# Shaping a minibinder against a DUF922 protein

The target is a DUF922 domain-containing protein from Flavobacteriaceae. Its binding site combines exposed strands, neighbouring loops and a helical face bearing both aromatic and charged side chains.

Target sequence: MKLFFSVGVLLICFQLKAQKPVLYDNDTIISWSKTRVLQWDDFTGKTDPNIYAYALTSHKIELLPVNLLVDQHNNIKNYRRLNVLVNFYKKKSWKFTEEKEVLIHERLHLDIAELFARKIRKAFSALKKANIANYDRYIETYTKLWQASRLYQKQYDEATNHGTKLLENVAWGEKIARELKSLQQFEYENYLK

Starting binder, 63 residues: DILRIHIETVDEDGNPVFIFIRARKTEDGDWEILSVDIRIYDDPNYIVDEDGNFFPVERYPRK

Co-folded model of the target and the binder:
Amino acid sequence: MKLFFSVGVLLICFQLKAQKPVLYDNDTIISWSKTRVLQWDDFTGKTDPNIYAYALTSHKIELLPVNLLVDQHNNIKNYRRLNVLVNFYKKKSWKFTEEKEVLIHERLHLDIAELFARKIRKAFSALKKANIANYDRYIETYTKLWQASRLYQKQYDEATNHGTKLLENVAWGEKIARELKSLQQFEYENYLK
Amino acid sequence: DILRIHIETVDEDGNPVFIFIRARKTEDGDWEILSVDIRIYDDPNYIVDEDGNFFPVERYPRK
């Protein structure tokens, strides 16, 4: 990869000066929330005929803020404001079908992302309670749990054959709901500050 | 002070890529790149778009 980052880095730095993340619900992005459940009308992207799938959910577990000032000891100056946010990208998400079972499957992918966002917030909370400001501690925690989320997503798809095994999909949906509830104190609104 | 920047993106093959940048402000007010750490995650079961969003591949026949 020979992408030169100096110009891009500087532009990002100046545009992202003070992040106070809020939940999105607009033409571009929907943030995960208990009350905003994805509908097919939220999938506004152009289909890709080269991808052999009934639908595509484009999302991120975003680490915020993108720009972090650290001191000479690699300690983040404002470490207590670190958070993650699960965002669904409407214009990058598309559908070939409007079958309800497929939509339930796509919703569960976003729910799994939220599950791991809550695990990250819990781990960040432990670091913050210990007054740990070290940059590597937070980044390693984030990337490790991000990798675990990818494995969990893969396990879900393998166990349910991408949501087509209906009984298995119901069982996984109930499992995910229980795990989310066990971490409800780490919802984005409850964890902020 | 050092600026740490995190960029989530994708390579030409669709692999997820995290780019971690360390930069320092020079006396002239410009930014000097001190290091770039690039982490590529090779997982063929996932599609990553050009903005770095991760999603599982849904592979069903189109009827």

Every structure here is computed, and every effect on binding is a prediction drawn from the modelled interface, not a measurement.

At the outset, the binder's first strand pairs with the backbone of target Leu68 and Val70. Binder Phe18, Phe20, Tyr41 and Phe54 cover the helical face around target Thr143 and Trp146, while binder Asp43 forms a salt bridge with target Arg150. Each step mutates the parent sequence, meaning the best design so far, and is compared with it.

## Step 1. p.Asp49Tyr and p.Pro61Trp

Two large aromatics enter the binder. They replace Asp49 in strand 4, which grazes target Lys92, and Pro61 in strand 5, which brushes target Tyr52 and Tyr54.

The modelled interaction gets weaker, and the pair is dropped. No reliable pose emerges, so contacts cannot explain the result, though added bulk or the loss of proline's rigidity may contribute.

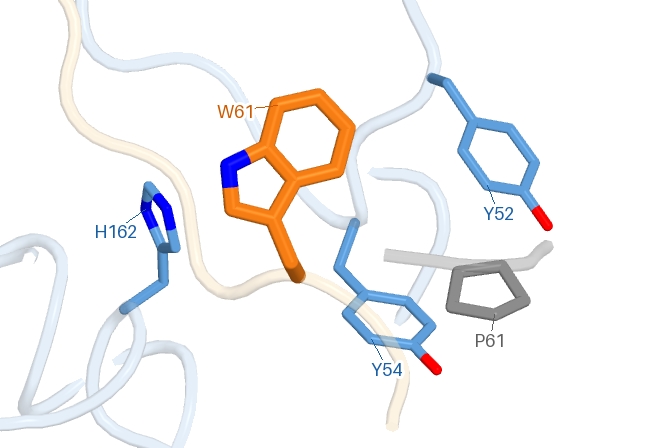
Binder p.Pro61Trp overlaid on the parent pose near target Tyr52, Tyr54 and His162, with the old side chain gray, the new one orange and target residues blue. Each close-up shows one of several predicted models, with close polar atoms joined by dashes; the text follows the consensus of the predictions, so the two can differ.

## Step 2. p.Phe55Gln and p.Glu58Ile

Both mutations fall in binder strand 5, where Phe55 lightly contacts target Ser58 and His59, and Glu58 lies near the like charge of target Asp157.

Predicted binding is essentially unchanged, so the parent sequence stays. In a shifted pose, Gln55 rests against target Tyr52 and Ile58 just reaches target His162. New hydrogen bonds to target Lys60 and Arg150 may offset lost packing against Thr143 and Trp146.

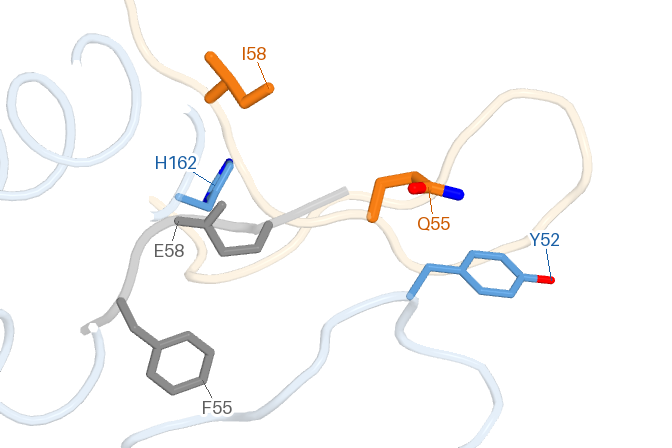
Binder p.Phe55Gln and p.Glu58Ile near target Tyr52 and His162, with the parent overlaid on the new pose.

## Step 3. p.Phe20Tyr and p.Arg59Leu

Binder Phe20, in strand 2, lies against target Ile139 and Thr143 and receives a hydroxyl. Leucine replaces Arg59, a strand 5 residue that only skims target Ala53.

The modelled interaction holds about level, and neither mutation is kept. Leu59 nestles among target Ile51, Ala53 and Leu56 and makes a backbone hydrogen bond to His162. However, Tyr20 loses target Thr143, and binder His6 leaves target Tyr142, so gains and losses plausibly cancel.

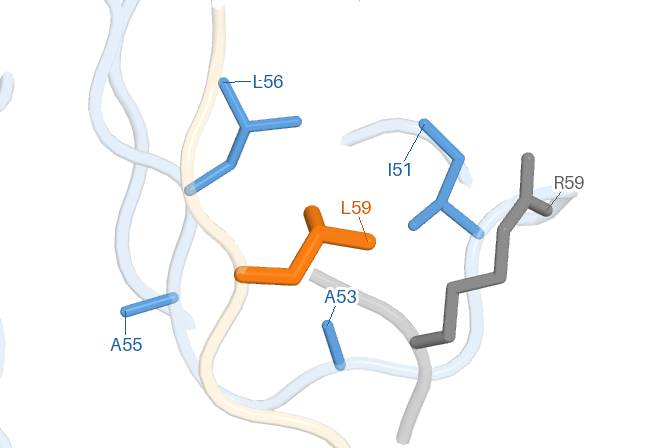
Binder p.Arg59Leu beside target Ile51, Ala53, Ala55 and Leu56, shown in the new pose.

## Step 4. p.Pro16Gly and p.Asp43Ser

Binder Pro16, in strand 2, has no stable partner on the target. Asp43, in a loop, both packs against target Arg150 and pairs with its charge.

These mutations are predicted to destabilize the complex and are discarded. The variant cannot be placed with confidence. Serine cannot form the salt bridge and glycine may loosen the strand, so either could be responsible.

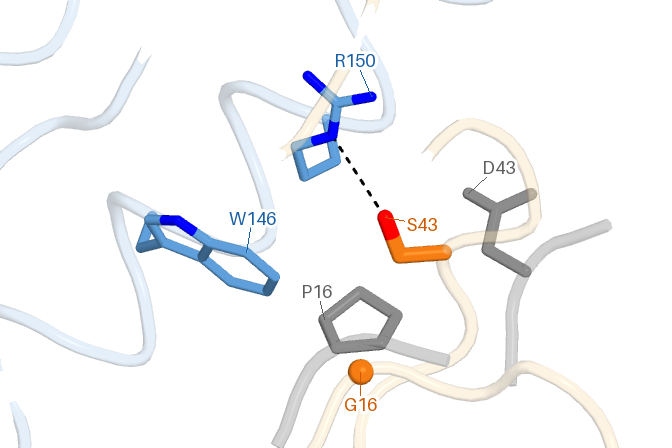
Binder p.Asp43Ser and p.Pro16Gly, with target Trp146 and Arg150.

## Step 5. p.Arg59Glu and p.Pro61Arg

This step reverses one charge in binder strand 5 and adds another. Arg59 has marginal contact with target Ala53, as Pro61 does with target Tyr52 and Tyr54.

The result is a weaker modelled interaction, and the parent sequence stands. Neither new side chain finds a steady partner, the pose shifts, and binder Asp43 loses its salt bridge to target Arg150. Glutamate probably suits the nonpolar surface around target Ala53 poorly.

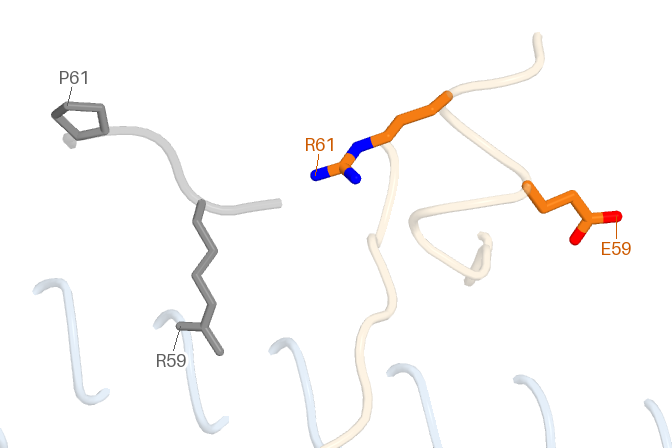
Binder p.Arg59Glu and p.Pro61Arg in the new pose, with no target residue near enough to draw.

## Step 6. p.Glu58Ser and p.Arg59Asp

Two neighbours in binder strand 5 become shorter: Glu58, close to target Asp157, and Arg59, at the edge of target Ala53.

Predicted binding weakens, and the variant is set aside. Ser58 pairs with the backbone of target Thr57 and touches His109, but Asp59 makes only glancing contacts, including with the target's acidic Glu106 and Asp157. Repulsion there may outweigh the added pairing.

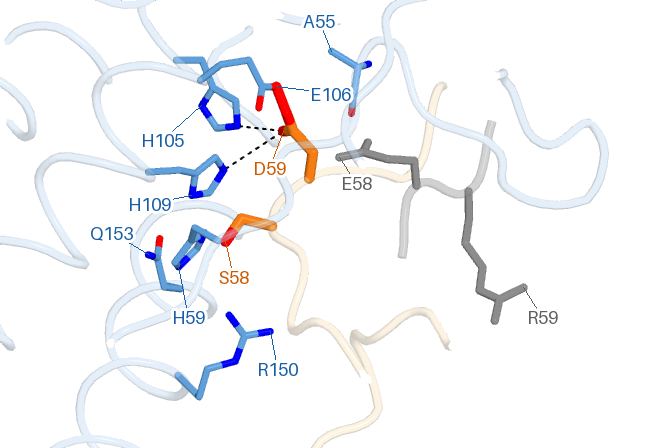
Binder p.Glu58Ser and p.Arg59Asp in the new pose, among target residues including Ala55, His105, Glu106 and His109.

## Step 7. p.Arg59Val and p.Lys63Arg

Valine replaces binder Arg59, with its faint contact to target Ala53. Arginine replaces the terminal Lys63, which has no steady contact.

The modelled interaction gets much stronger, and this variant becomes the parent sequence. Val59 packs against target Ala53 and Leu56 and makes a backbone hydrogen bond to His162, whereas Arg63 merely brushes target Tyr54. Nearby, binder Glu58, Tyr60 and Arg62 now pair with the target backbone.

Valine is nonpolar and favors extended backbones, so it may both fit the patch and align strand 5. Its effect is not separated from that of Arg63, however.

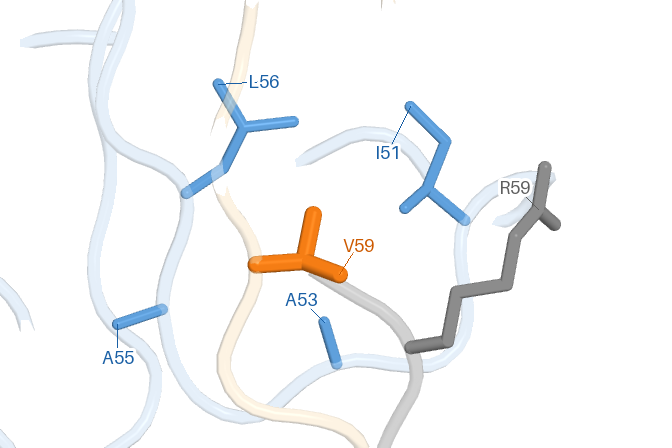
Binder p.Arg59Val beside target Ile51, Ala53, Ala55 and Leu56, shown in the new pose.

## Step 8. p.Asp11Ala and p.Gly52Val

Binder Asp11, in strand 1, makes no lasting target contact, and Gly52, in strand 5, only grazes target Phe4.

The pair is predicted to destabilize the complex greatly and is rejected. Neither new residue engages the target, yet the binder adopts a different pose. The cause may lie in its own fold, since glycine permits backbone angles that valine resists.

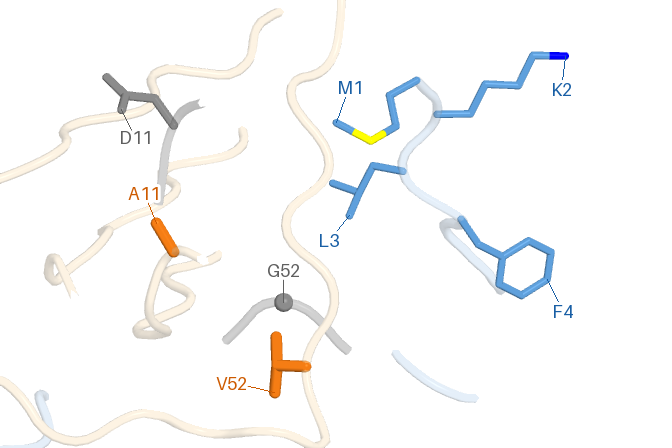
Binder p.Gly52Val and p.Asp11Ala, with target Met1, Lys2, Leu3 and Phe4.

## Step 9. p.Asp1Ile and p.Phe55Lys

The binder's N-terminal Asp1 forms a salt bridge with target Lys77. In the current parent sequence, Phe55 lies against target Lys60, Tyr89 and Lys92.

Predicted binding falls sharply, and both mutations are dropped. With no dependable pose, the explanation rests on chemistry: isoleucine forfeits the salt bridge, and Lys55 would bring positive charge next to the target lysines.

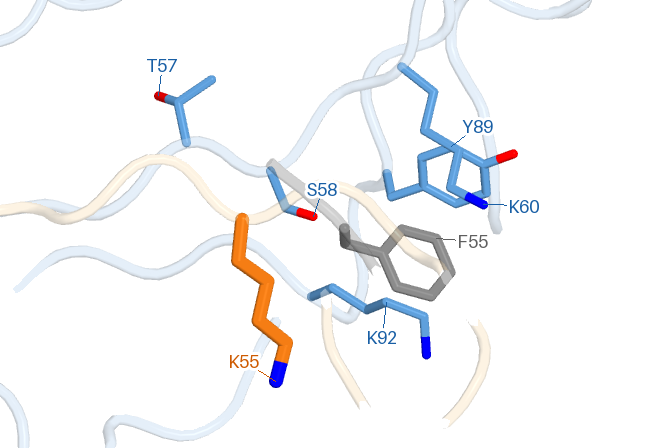
Binder p.Phe55Lys overlaid on the parent pose near target Lys60, Tyr89 and Lys92.

## Step 10. p.Phe18Met and p.Val59Ile

Both exchanges preserve nonpolar character. Binder Phe18, in strand 2, spans target Tyr142, Thr143 and Trp146, while Val59 sits on target Ala53 and Leu56.

The modelled interaction gets weaker, leaving the parent sequence in place. Met18 retains only target Trp146. Ile59 keeps target Leu56 and the backbone bond to His162 but loses Ala53. Less complete packing at either position could account for the decline.

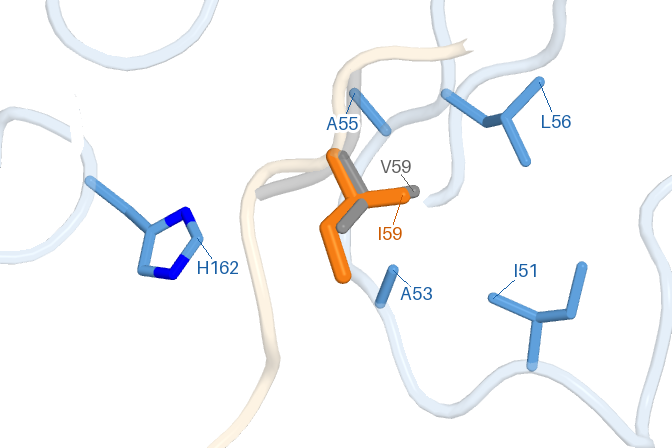
Binder p.Val59Ile with target Ile51, Ala53, Ala55, Leu56 and His162.

## Step 11. p.Ile5Leu and p.Glu58Asp

Binder Ile5, in strand 1, touches target Leu11. Binder Glu58 pairs with the backbone of target Thr57, hydrogen-bonds to His59, lies against His109 and Gln153, and forms a salt bridge with Arg150.

The mutations are predicted to destabilize the complex and are not retained. Leu5 contacts target Asn67 instead, and the shorter Asp58 keeps its partners except target Gln153. Binder Phe18 and Phe20 also lose target Thr143, suggesting that several small losses add up.

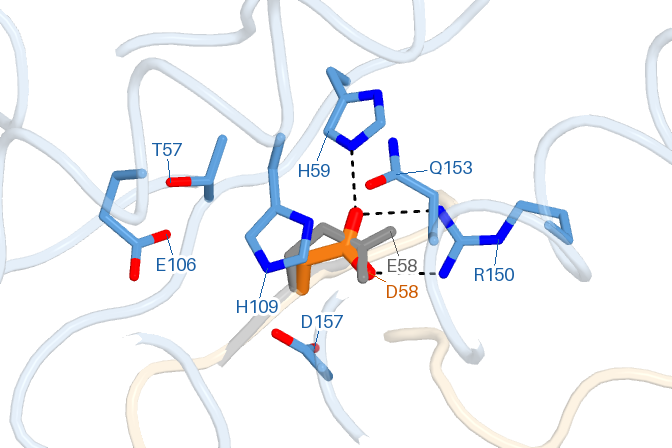
Binder p.Glu58Asp among target residues including Thr57, His59, His109, Arg150 and Gln153.

## Step 12. p.Arg4Leu and p.Arg62Met

Binder Arg4, in strand 1, lies across target Leu68, Val70 and Tyr135 and hydrogen-bonds to Asn74. Binder Arg62, in the tail, rests on target Tyr52, Ala53 and Tyr54.

Modelled binding stays about the same, and the parent sequence is kept. Both replacements preserve packing and backbone pairing, and Met62 adds target Phe96. Binder Arg22 takes over the bond to target Asn74. The two original arginines therefore seem to contribute more through backbone and hydrocarbon than through charge.

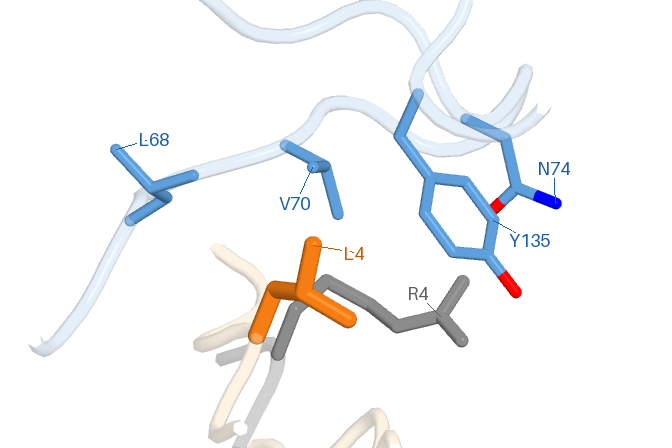
Binder p.Arg4Leu with target Leu68, Val70, Asn74 and Tyr135.

## Step 13. p.Tyr60Phe and p.Pro61Ile

In strand 5, binder Tyr60 pairs with the target backbone and fits among target Tyr54, Val102, His105 and Thr164. Its neighbour Pro61 leans on target His162.

The modelled interaction gets far weaker, and the variant is discarded. Both positions keep their contacts, and Phe60 even adds target His162, so the contacts do not explain the loss. The tyrosine hydroxyl or proline's backbone restraint may matter.

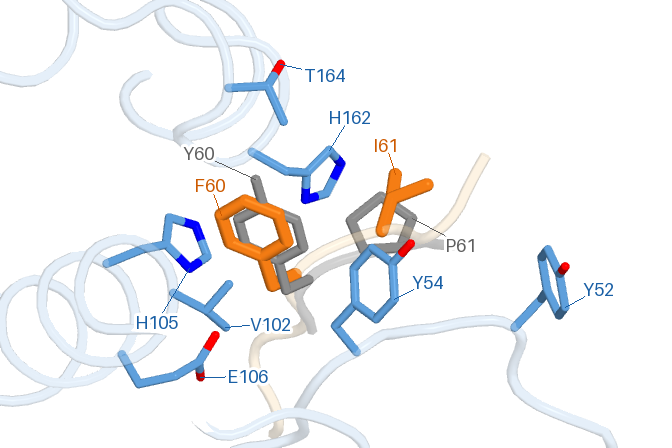
Binder p.Tyr60Phe and p.Pro61Ile near target Tyr54, Val102, His105, His162 and Thr164.

## Step 14. p.Asp1Asn and p.Arg22His

Two charged binder residues are replaced: Asp1, the salt-bridge partner of target Lys77, and Arg22 in strand 2, which just reaches target Asn74.

A less stable complex is predicted, so neither mutation carries forward. Asn1 only brushes target Lys77, and His22 has no steady contact. Loss of the charge pair is a likely contributor, consistent with step 9, though neither step isolates it.

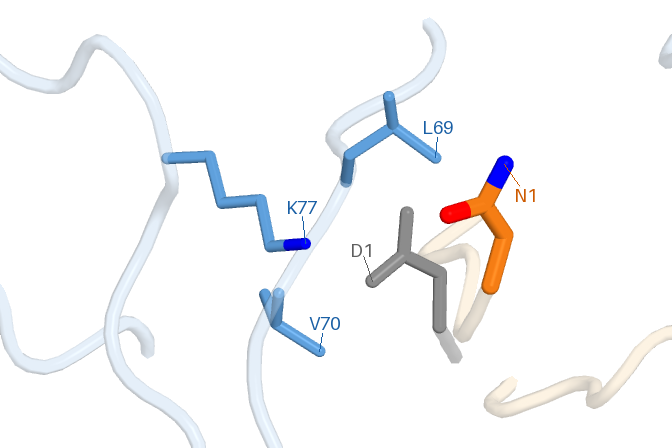
Binder p.Asp1Asn with target Leu69, Val70 and Lys77.

## Step 15. p.Thr9Glu and p.Pro56Leu

Binder Thr9, in strand 1, touches target Leu3. Binder Pro56, in strand 5, pairs with the backbone of target His59 and rests against Arg150.

The modelled interaction weakens, and the parent sequence remains. Glu9 finds no stable partner, while Leu56 adds packing against target His59 and Trp146. The pose shifts, however, and strand 1 loses its pairing with target Leu68 and Val70. That probably costs more than the new contacts return.

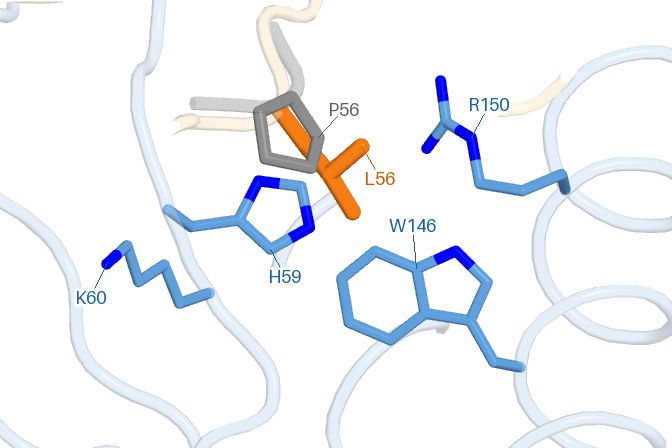
Binder p.Pro56Leu with target His59, Lys60, Trp146 and Arg150.

## Step 16. p.Asn45Leu and p.Asp49Asn

Binder loop residue Asn45 is linked to target Arg150 by a backbone hydrogen bond, and binder Asp49 lies against target Lys92.

Together the mutations are predicted to destabilize the complex severely, and they are dropped. No trustworthy pose is available to show why. Leucine may disturb the polar loop, and Asn49 removes a negative charge near the target lysine.

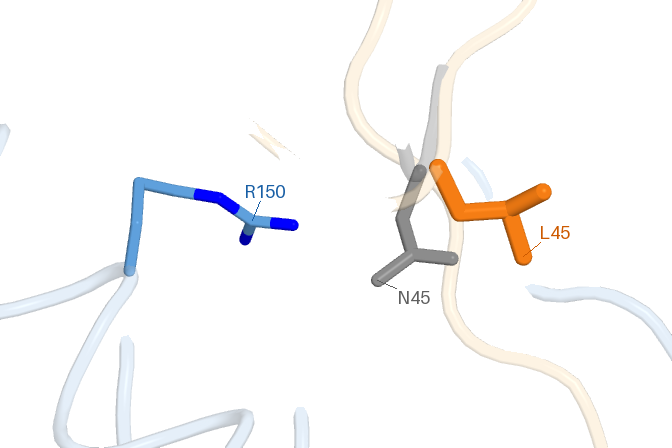
Binder p.Asn45Leu beside target Arg150.

## Step 17. p.Arg39Glu and p.Tyr41Glu

Two glutamates enter binder strand 3. They replace Arg39, which forms a salt bridge with target Glu140, and Tyr41, which covers target Trp146 and Gln147.

Predicted binding becomes much weaker, and the pair is rejected. Glu39 has no steady contact, while Glu41 still touches target Trp146 and hydrogen-bonds to Gln147. The charge reversal likely turns attraction into repulsion, and glutamate is probably a poor substitute for a ring against tryptophan.

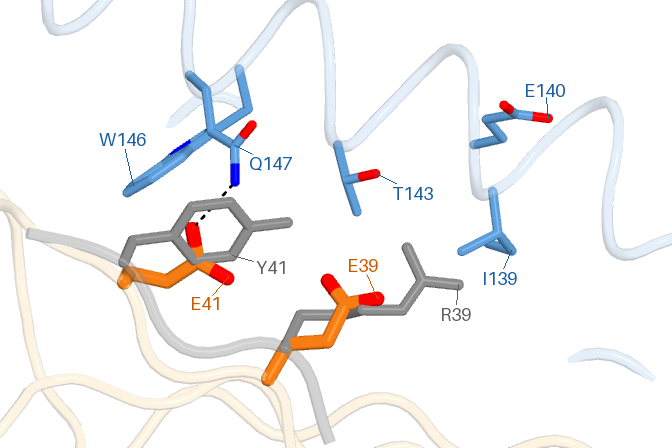
Binder p.Arg39Glu and p.Tyr41Glu with target Ile139, Glu140, Thr143, Trp146 and Gln147.

## Step 18. p.His6Gln and p.Tyr41Phe

Glutamine replaces binder His6, a strand 1 residue that contacts target Tyr142. Binder Tyr41, lying on target Trp146 and Gln147, becomes phenylalanine.

The mutations are predicted to stabilize the complex, and both are kept. Gln6 packs against target Val66, Phe41 preserves the ring's contacts, and binder Leu3 gains target Asn67, although binder Glu8 loses a hydrogen bond to target Tyr142. The hydroxyl at position 41 appears dispensable, but the gain cannot be assigned to either mutation alone.

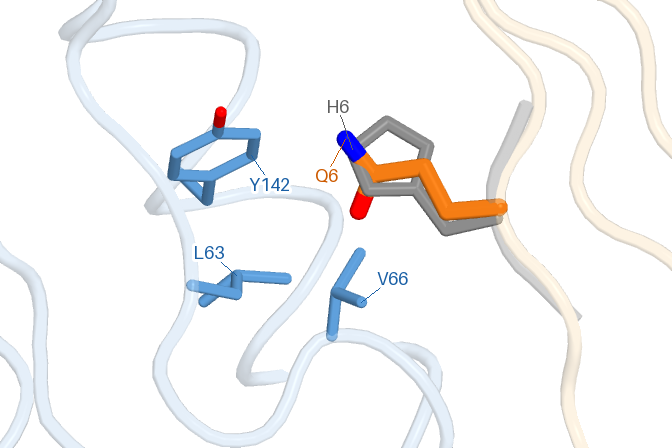
Binder p.His6Gln with target Leu63, Val66 and Tyr142.

## The resulting design and what the target favors

The best design comes from step 18 and carries p.His6Gln, p.Tyr41Phe, p.Arg59Val and p.Lys63Arg. Its modelled interaction is far stronger than that of the starting binder, and its interface is predicted with confidence.

Final sequence: DILRIQIETVDEDGNPVFIFIRARKTEDGDWEILSVDIRIFDDPNYIVDEDGNFFPVEVYPRR

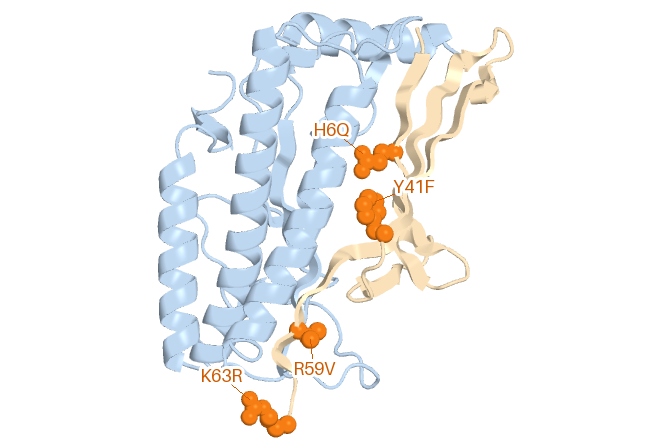
The whole final complex, with the target pale blue, the binder pale orange and side chains that differ from the start as orange spheres.

The predictions favor a binder that pairs with the target backbone in two places: binder Ile2 and Arg4 along target Val70 and Leu68, and binder positions 56 to 62 along target Tyr52 to His59. In the second stretch, they favor glutamate at 58, a compact nonpolar valine at 59, tyrosine at 60 and proline at 61. Binder positions 4 and 62 tolerate leucine and methionine, respectively.

On the helical face, the preferred binder has aromatic rings at 18, 20, 41 and 54, covering the surface from target Tyr135 to Gln147. Another ring at 55 meets target Tyr89, and glutamine at 6 meets target Val66. Complementary charges surround this packing, with binder Asp1, Glu8, Arg39 and Asp43 facing target Lys77, Lys60, Glu140 and Arg150, respectively.

Because the mutations come in pairs, these single-position preferences remain inferences. Within that limit, the predictions argue against acidic residues at binder positions 39, 41 and 59, lysine at 55, and removal of the binder's Asp1, Asp43, Asn45 or Asp49. They also discourage replacing binder Gly52 or the prolines at 16, 56 and 61, which may hold the strands in the shape this target accepts.